The target was a bacterial DUF3467 domain-containing protein.

Target sequence: MAKNDKMKVDEKEQSAQQQVQSGPPPQQRQVRFVEEGVKTQYSGVFNIGFGAEEVVFIFGNPSLNPNVVRIESKVAVSLKTAKRIAVTLTNMLRRHEAIHGEIDISAPKTVNDDKERIQ

Starting nanobody, numbered sequentially along the chain: QVQLQESGGGLVQAGGSLRLSCTTSGRTSSIYALSWFRQAPGEEREFVGAILRSSGTTYYADSVKGRFTISRDNAKNTFYLQMNSLKTEDTAVYYCAAGRFFFLNGPDFSDYWGQGTQVTVSS

The two are predicted to dock like this:
Amino acid sequence: MAKNDKMKVDEKEQSAQQQVQSGPPPQQRQVRFVEEGVKTQYSGVFNIGFGAEEVVFIFGNPSLNPNVVRIESKVAVSLKTAKRIAVTLTNMLRRHEAIHGEIDISAPKTVNDDKERIQ
Amino acid sequence: QVQLQESGGGLVQAGGSLRLSCTTSGRTSSIYALSWFRQAPGEEREFVGAILRSSGTTYYADSVKGRFTISRDNAKNTFYLQMNSLKTEDTAVYYCAAGRFFFLNGPDFSDYWGQGTQVTVSS
């Protein structure tokens, strides 16, 4: 139940992205997002691959083996699209933090946690 | 198709040095990153370091920074892992890998892998 509610919030945040682009300039078409058979999935782990012309986003979740992540989606985008994603997300997070305080992403310290971790 | 072949492994005493080579052949024009990994028996494969093919930028795991250096010779289609100040915990099979993408924070999804070369560091 709670994970499904978090997924719905993520969809609303993506819809807000259209509002960041000020009103359409002359000759710019309105963009409509349509979903057919697409379901929101929670991903607790990501990785980003850089190539010569593309960036690949990889999303997944931990498995029962804590050293194994199961990959659930891979999305490749152009370098330009990757840059636009980064700028938009950064601006949205800044606004969120201005209202709700800084989001803590530091790793917790644990006993015997000398191993390198991969996010 | 890209083929990778490691060489230069062997037995070396702790504190010593060893240089591994990885020769690449085939259709390498799509390769963005060349990497070294290692695997000790019973352990998972571990990232050692990488070099980005066009820029020459290098990355290293924390466990080897300052001791290992990656370099390349594009005329020979070869890249190298120079290992200095070797420790017994560096004992492993070393693999070279090549990929169209470089993933900074995690398991490398490299498209091509070599067969591996054994490095054994004795005390």
């Amino acid at each position: 139940m709670a994970k499904n509610d978090k997924m719905k919030v993520d969809e609303k945040e993506q819809s807000a992205q259209q509002q960041v682009q000020s009103g359409p300039p002359p000759q710019q078409r309105q963009v409509r997002f349509v979903e057919e058979g697409v379901k929101t999935q929670y991903s607790g782990v990501f990785n980003i691959g850089f190539g010569a012309e593309e960036v690949v986003f990889i999303f997944g979740n931990p498995s029962l083996n804590p050293n194994v992540v199961r990959i659930e989606s891979k999305v490749a985008v152009s370098l330009k699209t990757a840059k636009r994603i980064a700028v938009t997300l950064t601006n949205m997070l800044r606004r969120h933090e201005a209202i709700h305080g800084e989001i803590d992403i530091s790793a917790p310290k644990t006993v015997n946690d000398d191993k390198e971790r991969i996010q | 198709q890209v083929q990778l072949q490691e060489s230069g492994g062997g037995l070396v005493q702790a504190g010593g040095s060893l240089r591994l080579s990885c020769t690449t052949s085939g259709r390498t024009s799509s390769i963005y990153a060349l990497s070294w990994f290692r695997q000790a028996p019973g352990e998972e494969r571990e990232f050692v370091g990488a070099i980005l093919r066009s820029s020459g930028t290098t990355y290293y795991a924390d466990s080897v920074k300052g001791r290992f250096t990656i370099s390349r010779d594009n005329a020979k289609n070869t890249f190298y892992l120079q290992m200095n100040s070797l420790k017994t915990e560096d004992t492993a099979v070393y693999y070279c890998a090549a990929g169209r993408f470089f993933f900074l924070n995690g398991p490398d999804f490299s498209d091509y892998w070599g067969q591996g070369t054994q490095v054994t560091v004795s005390s």

All structures and effects on binding described here were computed predictions, and none was measured.

## Round 1: Tyr32Phe

In this model, Tyr32Phe appeared to leave the binder no better or worse at binding the target. Tyr32, in the binder's CDR1 loop, lay against target Phe50, Gly51 and Ala52, where a strand runs into a loop. Phenylalanine kept those contacts, suggesting that the hydroxyl added little. Binder Leu52 and Phe102 also gained contact with target Phe50, but the starting design remained the running best.

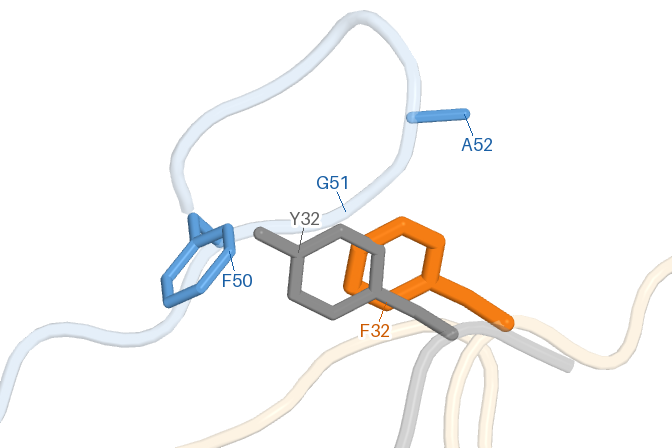
Tyr32Phe, with the old side chain in gray, the new one in orange, and target Phe50, Gly51 and Ala52 in blue. Here and below, any dashes link polar atoms that lie close in one sampled model; some don't hold up in repeat predictions, and the text doesn't count them.

## Round 2: Phe103Trp

With Phe103Trp applied, predicted binding to the target was enhanced. Both rings at this CDR3 position covered target Asn47, Ile48, Gly49, Val56 and Ile58. A glycine beside aliphatic residues leaves room on a strand surface, which the larger indole may have filled better. The pose shifted, binder Leu104 met target Ile48, and binder Asn105 gained packing and a hydrogen bond to the backbone at target Phe46. Trp103 was carried forward.

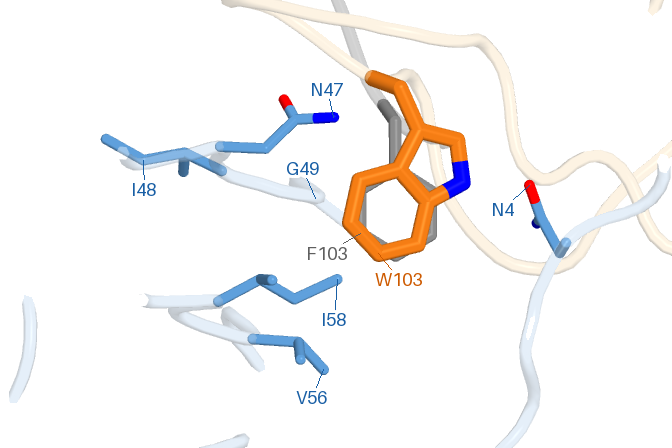
Phe103Trp beside target Asn47, Ile48, Gly49, Val56 and Ile58.

## Round 3: Leu104Trp

Leu104Trp gave what was predicted to be a poorer binder than the running best. In CDR3, Leu104 had both rested against target Ile48 and hydrogen-bonded to it, backbone to backbone. Tryptophan kept the bond but lost the packing as the pose shifted, perhaps because the indole was too bulky to settle there. Leu104 stayed.

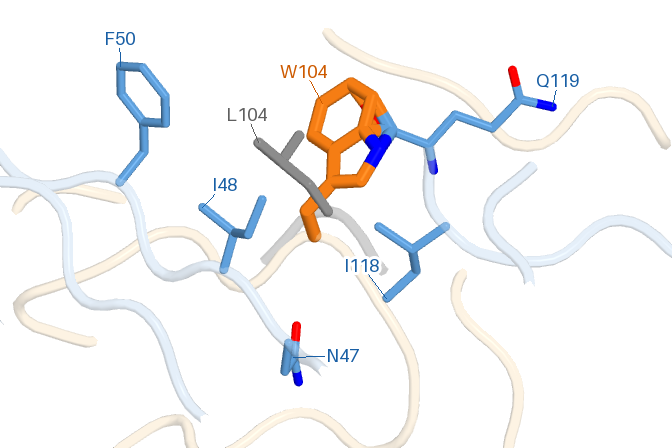
Leu104Trp with target Asn47, Ile48 and Phe50.

## Round 4: Pro107Ser + Phe109His + Tyr112Trp

Should the binder carry Pro107Ser + Phe109His + Tyr112Trp, its affinity was expected to hold steady. All three lay in CDR3. Ser107 hydrogen-bonded to target Asn47, as the proline backbone had, and His109 took over the phenylalanine's contact with target Ile58. Neither residue at 112 touched the target consistently. The pose moved, and binder Asn105 lost its interactions with target Phe46 and Asn47, so the unchanged outcome may have hidden offsetting effects. None of the substitutions was kept.

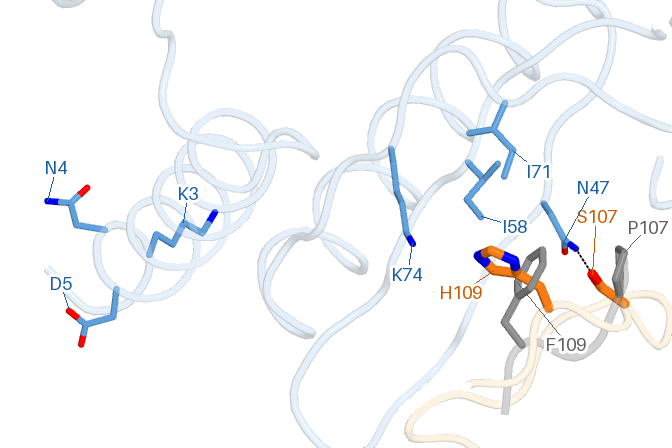
Pro107Ser and Phe109His with target Asn47, Ile58 and Ile71.

## Round 5: Tyr32Leu

The predicted effect of Tyr32Leu was that binding got weaker. Whereas the tyrosine had covered target Phe50, Gly51 and Ala52, leucine found no lasting contact, suggesting that a flat ring suited this spot. In the shifted pose, binder Leu52 reached target Gly51, and binder Tyr59 and Phe102 reached target Phe50. However, binder Asn105 lost its packing with target Phe46, and binder Pro107 its bond to target Asn47. Tyr32 stayed.

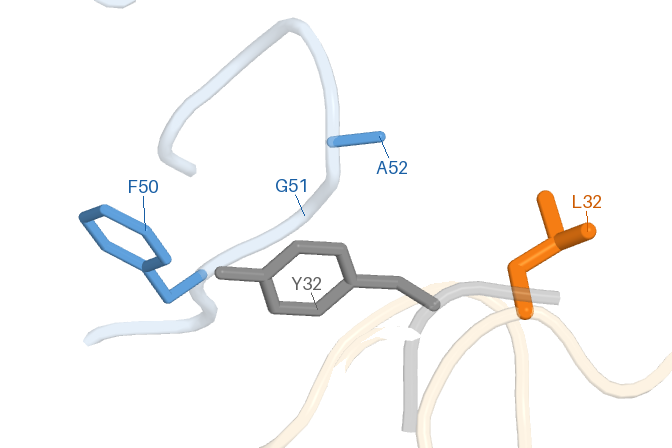
Tyr32Leu beside target Phe50, Gly51 and Ala52.

## Round 6: Tyr32Phe + Phe102Leu + Asp111Glu

The computed affinity of the Tyr32Phe + Phe102Leu + Asp111Glu variant improved over the running best. Phe32 kept the CDR1 contacts with target Phe50, Gly51 and Ala52. In CDR3, Leu102 preserved the main-chain hydrogen bond with target Phe50, and position 111 had no stable contact before or after.

The pose shifted, but these contacts did not explain the gain. Tyr32Phe alone had been neutral in an earlier background, and no single substitution could be credited. All three were carried forward.

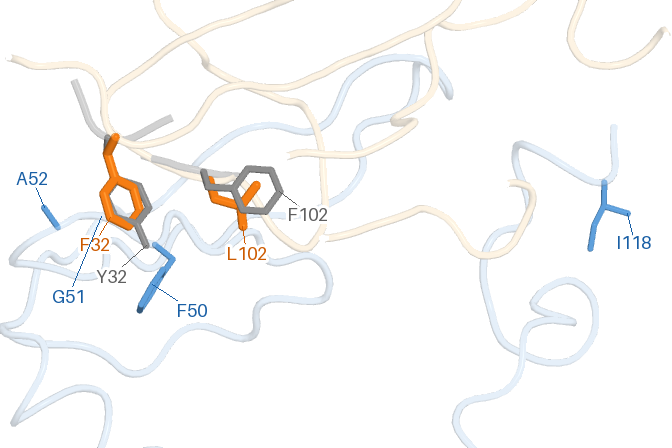
Tyr32Phe and Phe102Leu with target Phe50, Gly51 and Ala52.

## Round 7: Arg100Leu

In this model, Arg100Leu appeared to leave the binder much worse at binding the target. Arg100, in CDR3, had only grazed target Phe50, Gly51, Ala52 and Glu54, yet without it the binder could not be placed reliably. Such light contact did not account for so large a loss. The positive charge may have complemented target Glu54, or the arginine may have supported the shape of its own loop. Arg100 was retained.

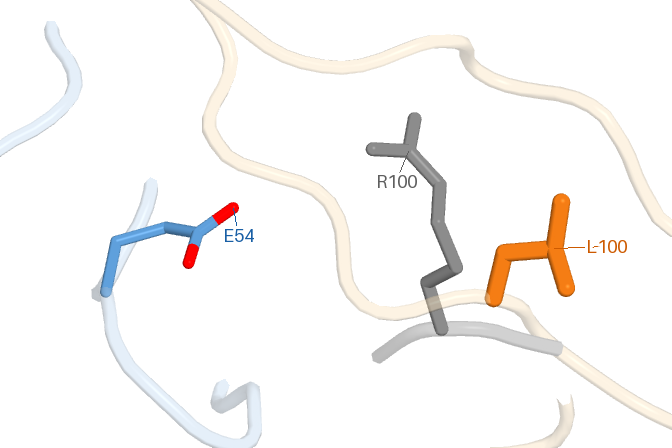
Arg100Leu laid onto the earlier design's pose, with target Glu54.

## Round 8: Arg100Leu + Phe101Arg + Asn105Phe

With Arg100Leu + Phe101Arg + Asn105Phe applied, modelled binding was sharply reduced, and no dependable pose emerged. Besides removing Arg100, this CDR3 set put a charge where Phe101 had covered target Gly49, Phe50, Gly51, Glu54 and Val56. It also removed the Asn105 amide that bonded to the backbone of target Phe46. Since Arg100Leu alone had caused a large loss, the cost of the other two could not be judged. The set was dropped.

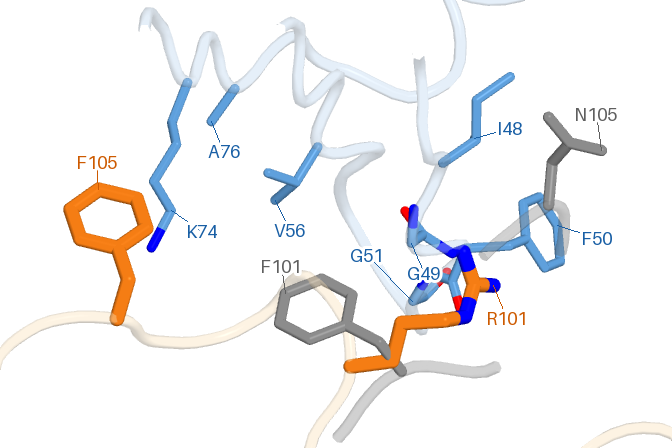
Phe101Arg and Asn105Phe laid onto the earlier design's pose, with target Ile48, Gly49, Phe50, Gly51 and Val56.

## Round 9: Trp103Phe

Trp103Phe yielded a binder predicted to be poorer than the running best. The smaller ring still reached target Asn47, Ile48, Gly49, Val56 and Ile58, and binder Leu102 and Phe109 gained contact with target Phe50 and Asn47, respectively. But binder Leu104 lost both its bond and its packing with target Ile48, and binder Asn105 lost its bond to target Phe46. Together with round 2, this suggested that tryptophan helped seat the neighboring residues along the target strand. Trp103 stayed.

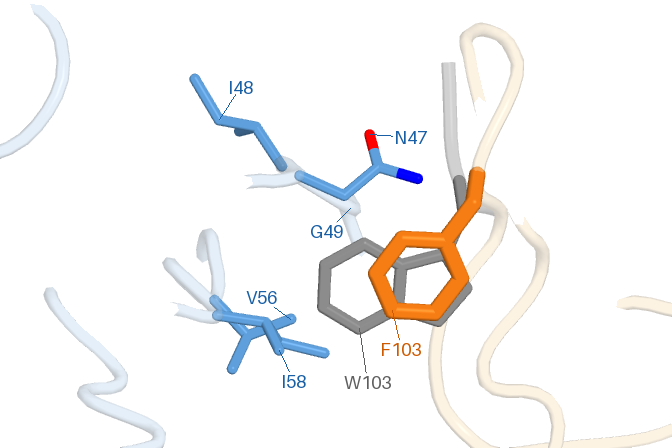
Trp103Phe, with the old binder laid onto the new pose, beside target Asn47, Ile48, Gly49, Val56 and Ile58.

## Round 10: Phe101Leu

Should the binder carry Phe101Leu, its affinity was expected to fall. Leucine still touched target Gly49, Phe50 and Val56 but no longer reached Gly51 or Glu54, and binder Leu104 lost its packing against target Ile48. Hydrophobic character alone seemed insufficient, probably because the broad ring covered more of this glycine-rich surface. Phe101 was kept.

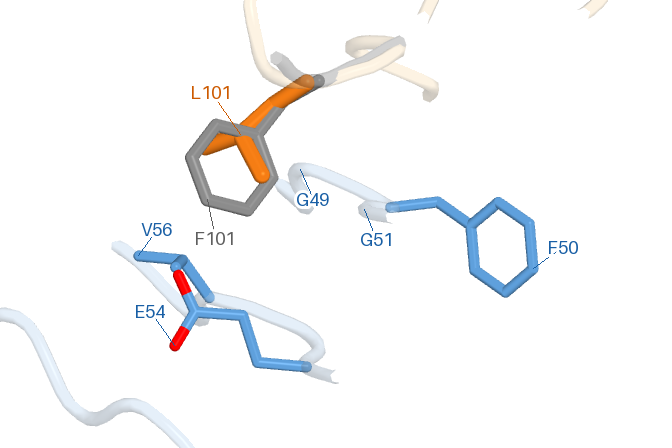
Phe101Leu with target Gly49, Phe50, Gly51, Glu54 and Val56.

## Round 11: Phe101Gly

The predicted effect of Phe101Gly was that binding got far weaker. Glycine removed the whole side chain that had spanned target Gly49, Phe50, Gly51, Glu54 and Val56, and the binder's placement became uncertain. The order of phenylalanine, then leucine, then glycine fitted a need to cover this surface, although glycine may also have loosened the loop. The running best was unchanged.

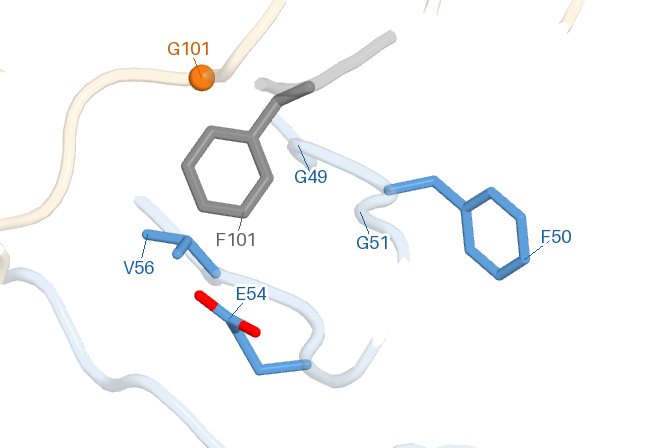
Phe101Gly laid onto the earlier design's pose, with target Gly49, Phe50, Gly51, Glu54 and Val56.

## Round 12: Phe32Gly + Leu102Phe + Asn105Leu

In silico, the affinity of the Phe32Gly + Leu102Phe + Asn105Leu variant declined steeply relative to the running best, leaving no trustworthy pose. The binder gave up its CDR1 ring against target Phe50, Gly51 and Ala52, along with the amide that bonded to target Phe46. Phenylalanine at 102 had earlier supported the backbone bond with target Phe50, making it a less likely cause, but the effects were not separated. None was adopted.

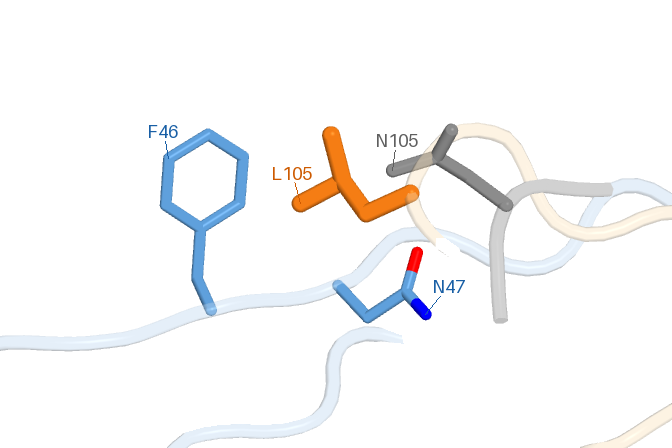
Asn105Leu beside target Phe46 and Asn47.

## Round 13: Leu102Met

In this model, Leu102Met appeared to leave binding about where it was. Methionine made the same main-chain hydrogen bond with target Phe50 as leucine and phenylalanine had. An interaction made through the backbone can tolerate different side chains, which plausibly applied here. Leu102 remained in the running best.

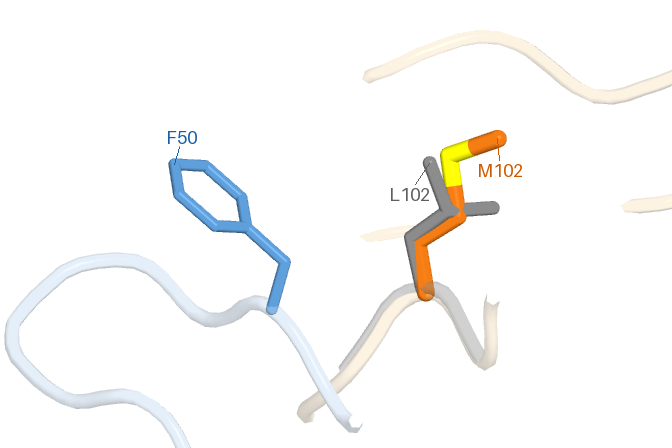
Leu102Met beside target Phe50.

## Round 14: Asn105Gly

With Asn105Gly applied, predicted binding was reduced. Glycine preserved the bond from the binder's backbone to target Asn47, but it could neither lie against target Phe46 nor offer an amide to that residue's backbone. Binder Leu104 also lost its packing with target Ile48. The missing side chain, added flexibility or both may have loosened this stretch of CDR3, and Asn105 was kept.

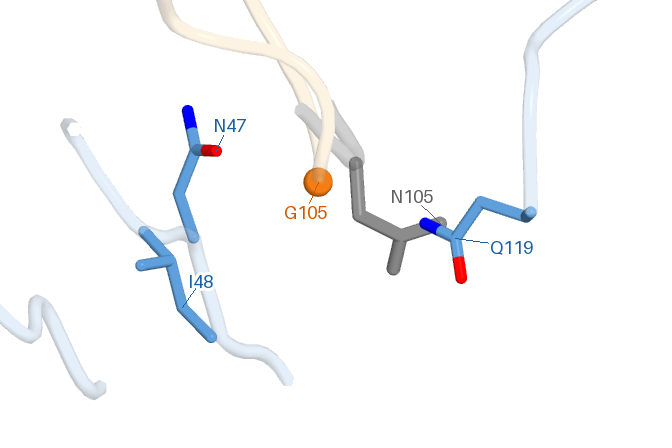
Asn105Gly, with the old binder laid onto the new pose, beside target Asn47 and Ile48.

## Round 15: Phe32Val + Leu104Phe + Pro107Ser

Phe32Val + Leu104Phe + Pro107Ser made for a poorer predicted binder than the running best. Val32 touched target Gly51 and Ala52 but lost Phe50. Phe104 kept leucine's interactions with target Ile48, adding packing with target Phe46 and a backbone bond to target Asn47. Ser107 bonded to that asparagine in place of the proline backbone. Meanwhile, binder Asn105 lost its packing with target Phe46, and binder Gly106 its bond to target Asn47. The set was not carried forward.

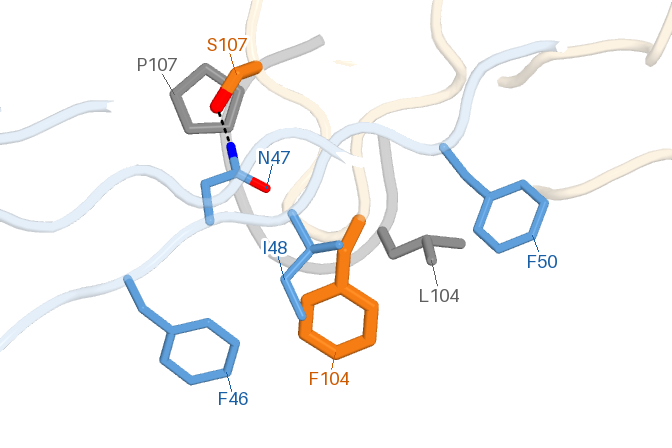
Leu104Phe and Pro107Ser with target Phe46, Asn47, Ile48 and Phe50.

## Round 16: Phe32Val

Should the binder carry Phe32Val alone, its affinity was expected to fall sharply. The short, branched side chain again met target Gly51 and Ala52 without reaching Phe50, and binder Leu104 lost its packing with target Ile48. The milder loss in round 15 suggested that Leu104Phe, Pro107Ser or both had partly compensated for the missing ring. Phe32 stayed.

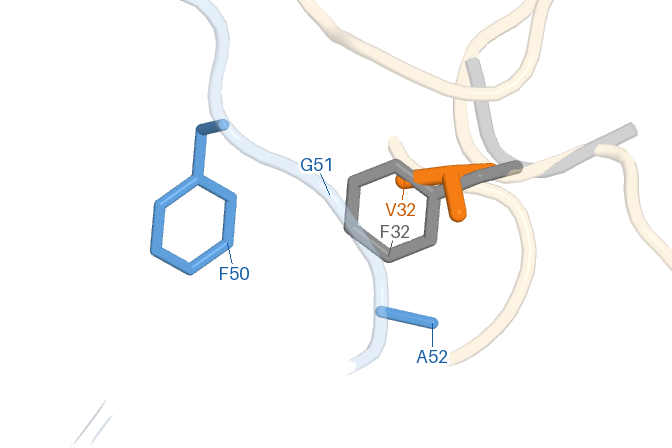
Phe32Val beside target Phe50, Gly51 and Ala52.

## Round 17: Gly106Tyr

The predicted effect of Gly106Tyr was that binding got stronger. Glycine at this CDR3 position had offered only a backbone hydrogen bond to target Asn47. Tyrosine kept it and also lay across target Val45, Phe46 and Asn47. As the pose shifted, binder Asn105 lost its bond to target Phe46 and binder Pro107 its bond to target Asn47, but the newly covered surface apparently outweighed those losses. Tyr106 was kept.

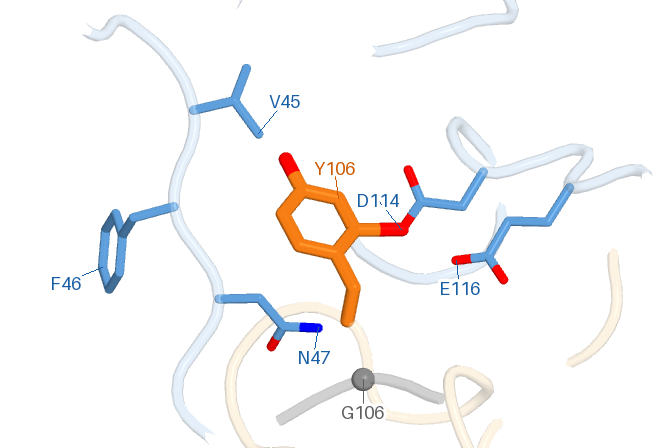
Gly106Tyr with target Val45, Phe46 and Asn47.

## What the predictions favored

The best design overall carried Tyr32Phe + Phe102Leu + Phe103Trp + Gly106Tyr + Asp111Glu. It was predicted to bind far better than the starting nanobody, with a confidently modelled interface.

Final sequence: QVQLQESGGGLVQAGGSLRLSCTTSGRTSSIFALSWFRQAPGEEREFVGAILRSSGTTYYADSVKGRFTISRDNAKNTFYLQMNSLKTEDTAVYYCAAGRFLWLNYPDFSEYWGQGTQVTVSS

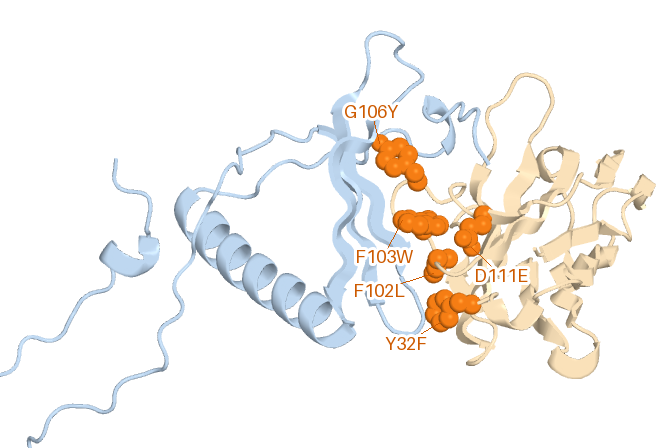
The final complex, with the target in pale blue, the binder in pale orange, and side chains that differ from the start as orange spheres.

The predictions favored a CDR3 running along the target from Val45 to Gly51, with binder Leu102 and Leu104 bonded backbone to backbone with target Phe50 and Ile48. Aromatic side chains carried much of the packing. The binder did best with phenylalanine at 101 over target Gly49, Gly51 and Val56, tryptophan at 103 over target Gly49, Val56 and Ile58, and tyrosine at 106 reaching target Val45. Binder position 32 needed phenylalanine or tyrosine, among the residues tried, to cover target Phe50 through Ala52.

The predictions also favored keeping binder Arg100, despite its light contact, and Asn105 beside target Phe46 and Asn47, while binder position 102 accepted leucine or methionine. The changes to avoid were replacing the rings at 32 or 101 with aliphatic residues or glycine, shrinking Trp103 to phenylalanine, exchanging Arg100 for leucine, removing the side chain at 105, and placing tryptophan at 104.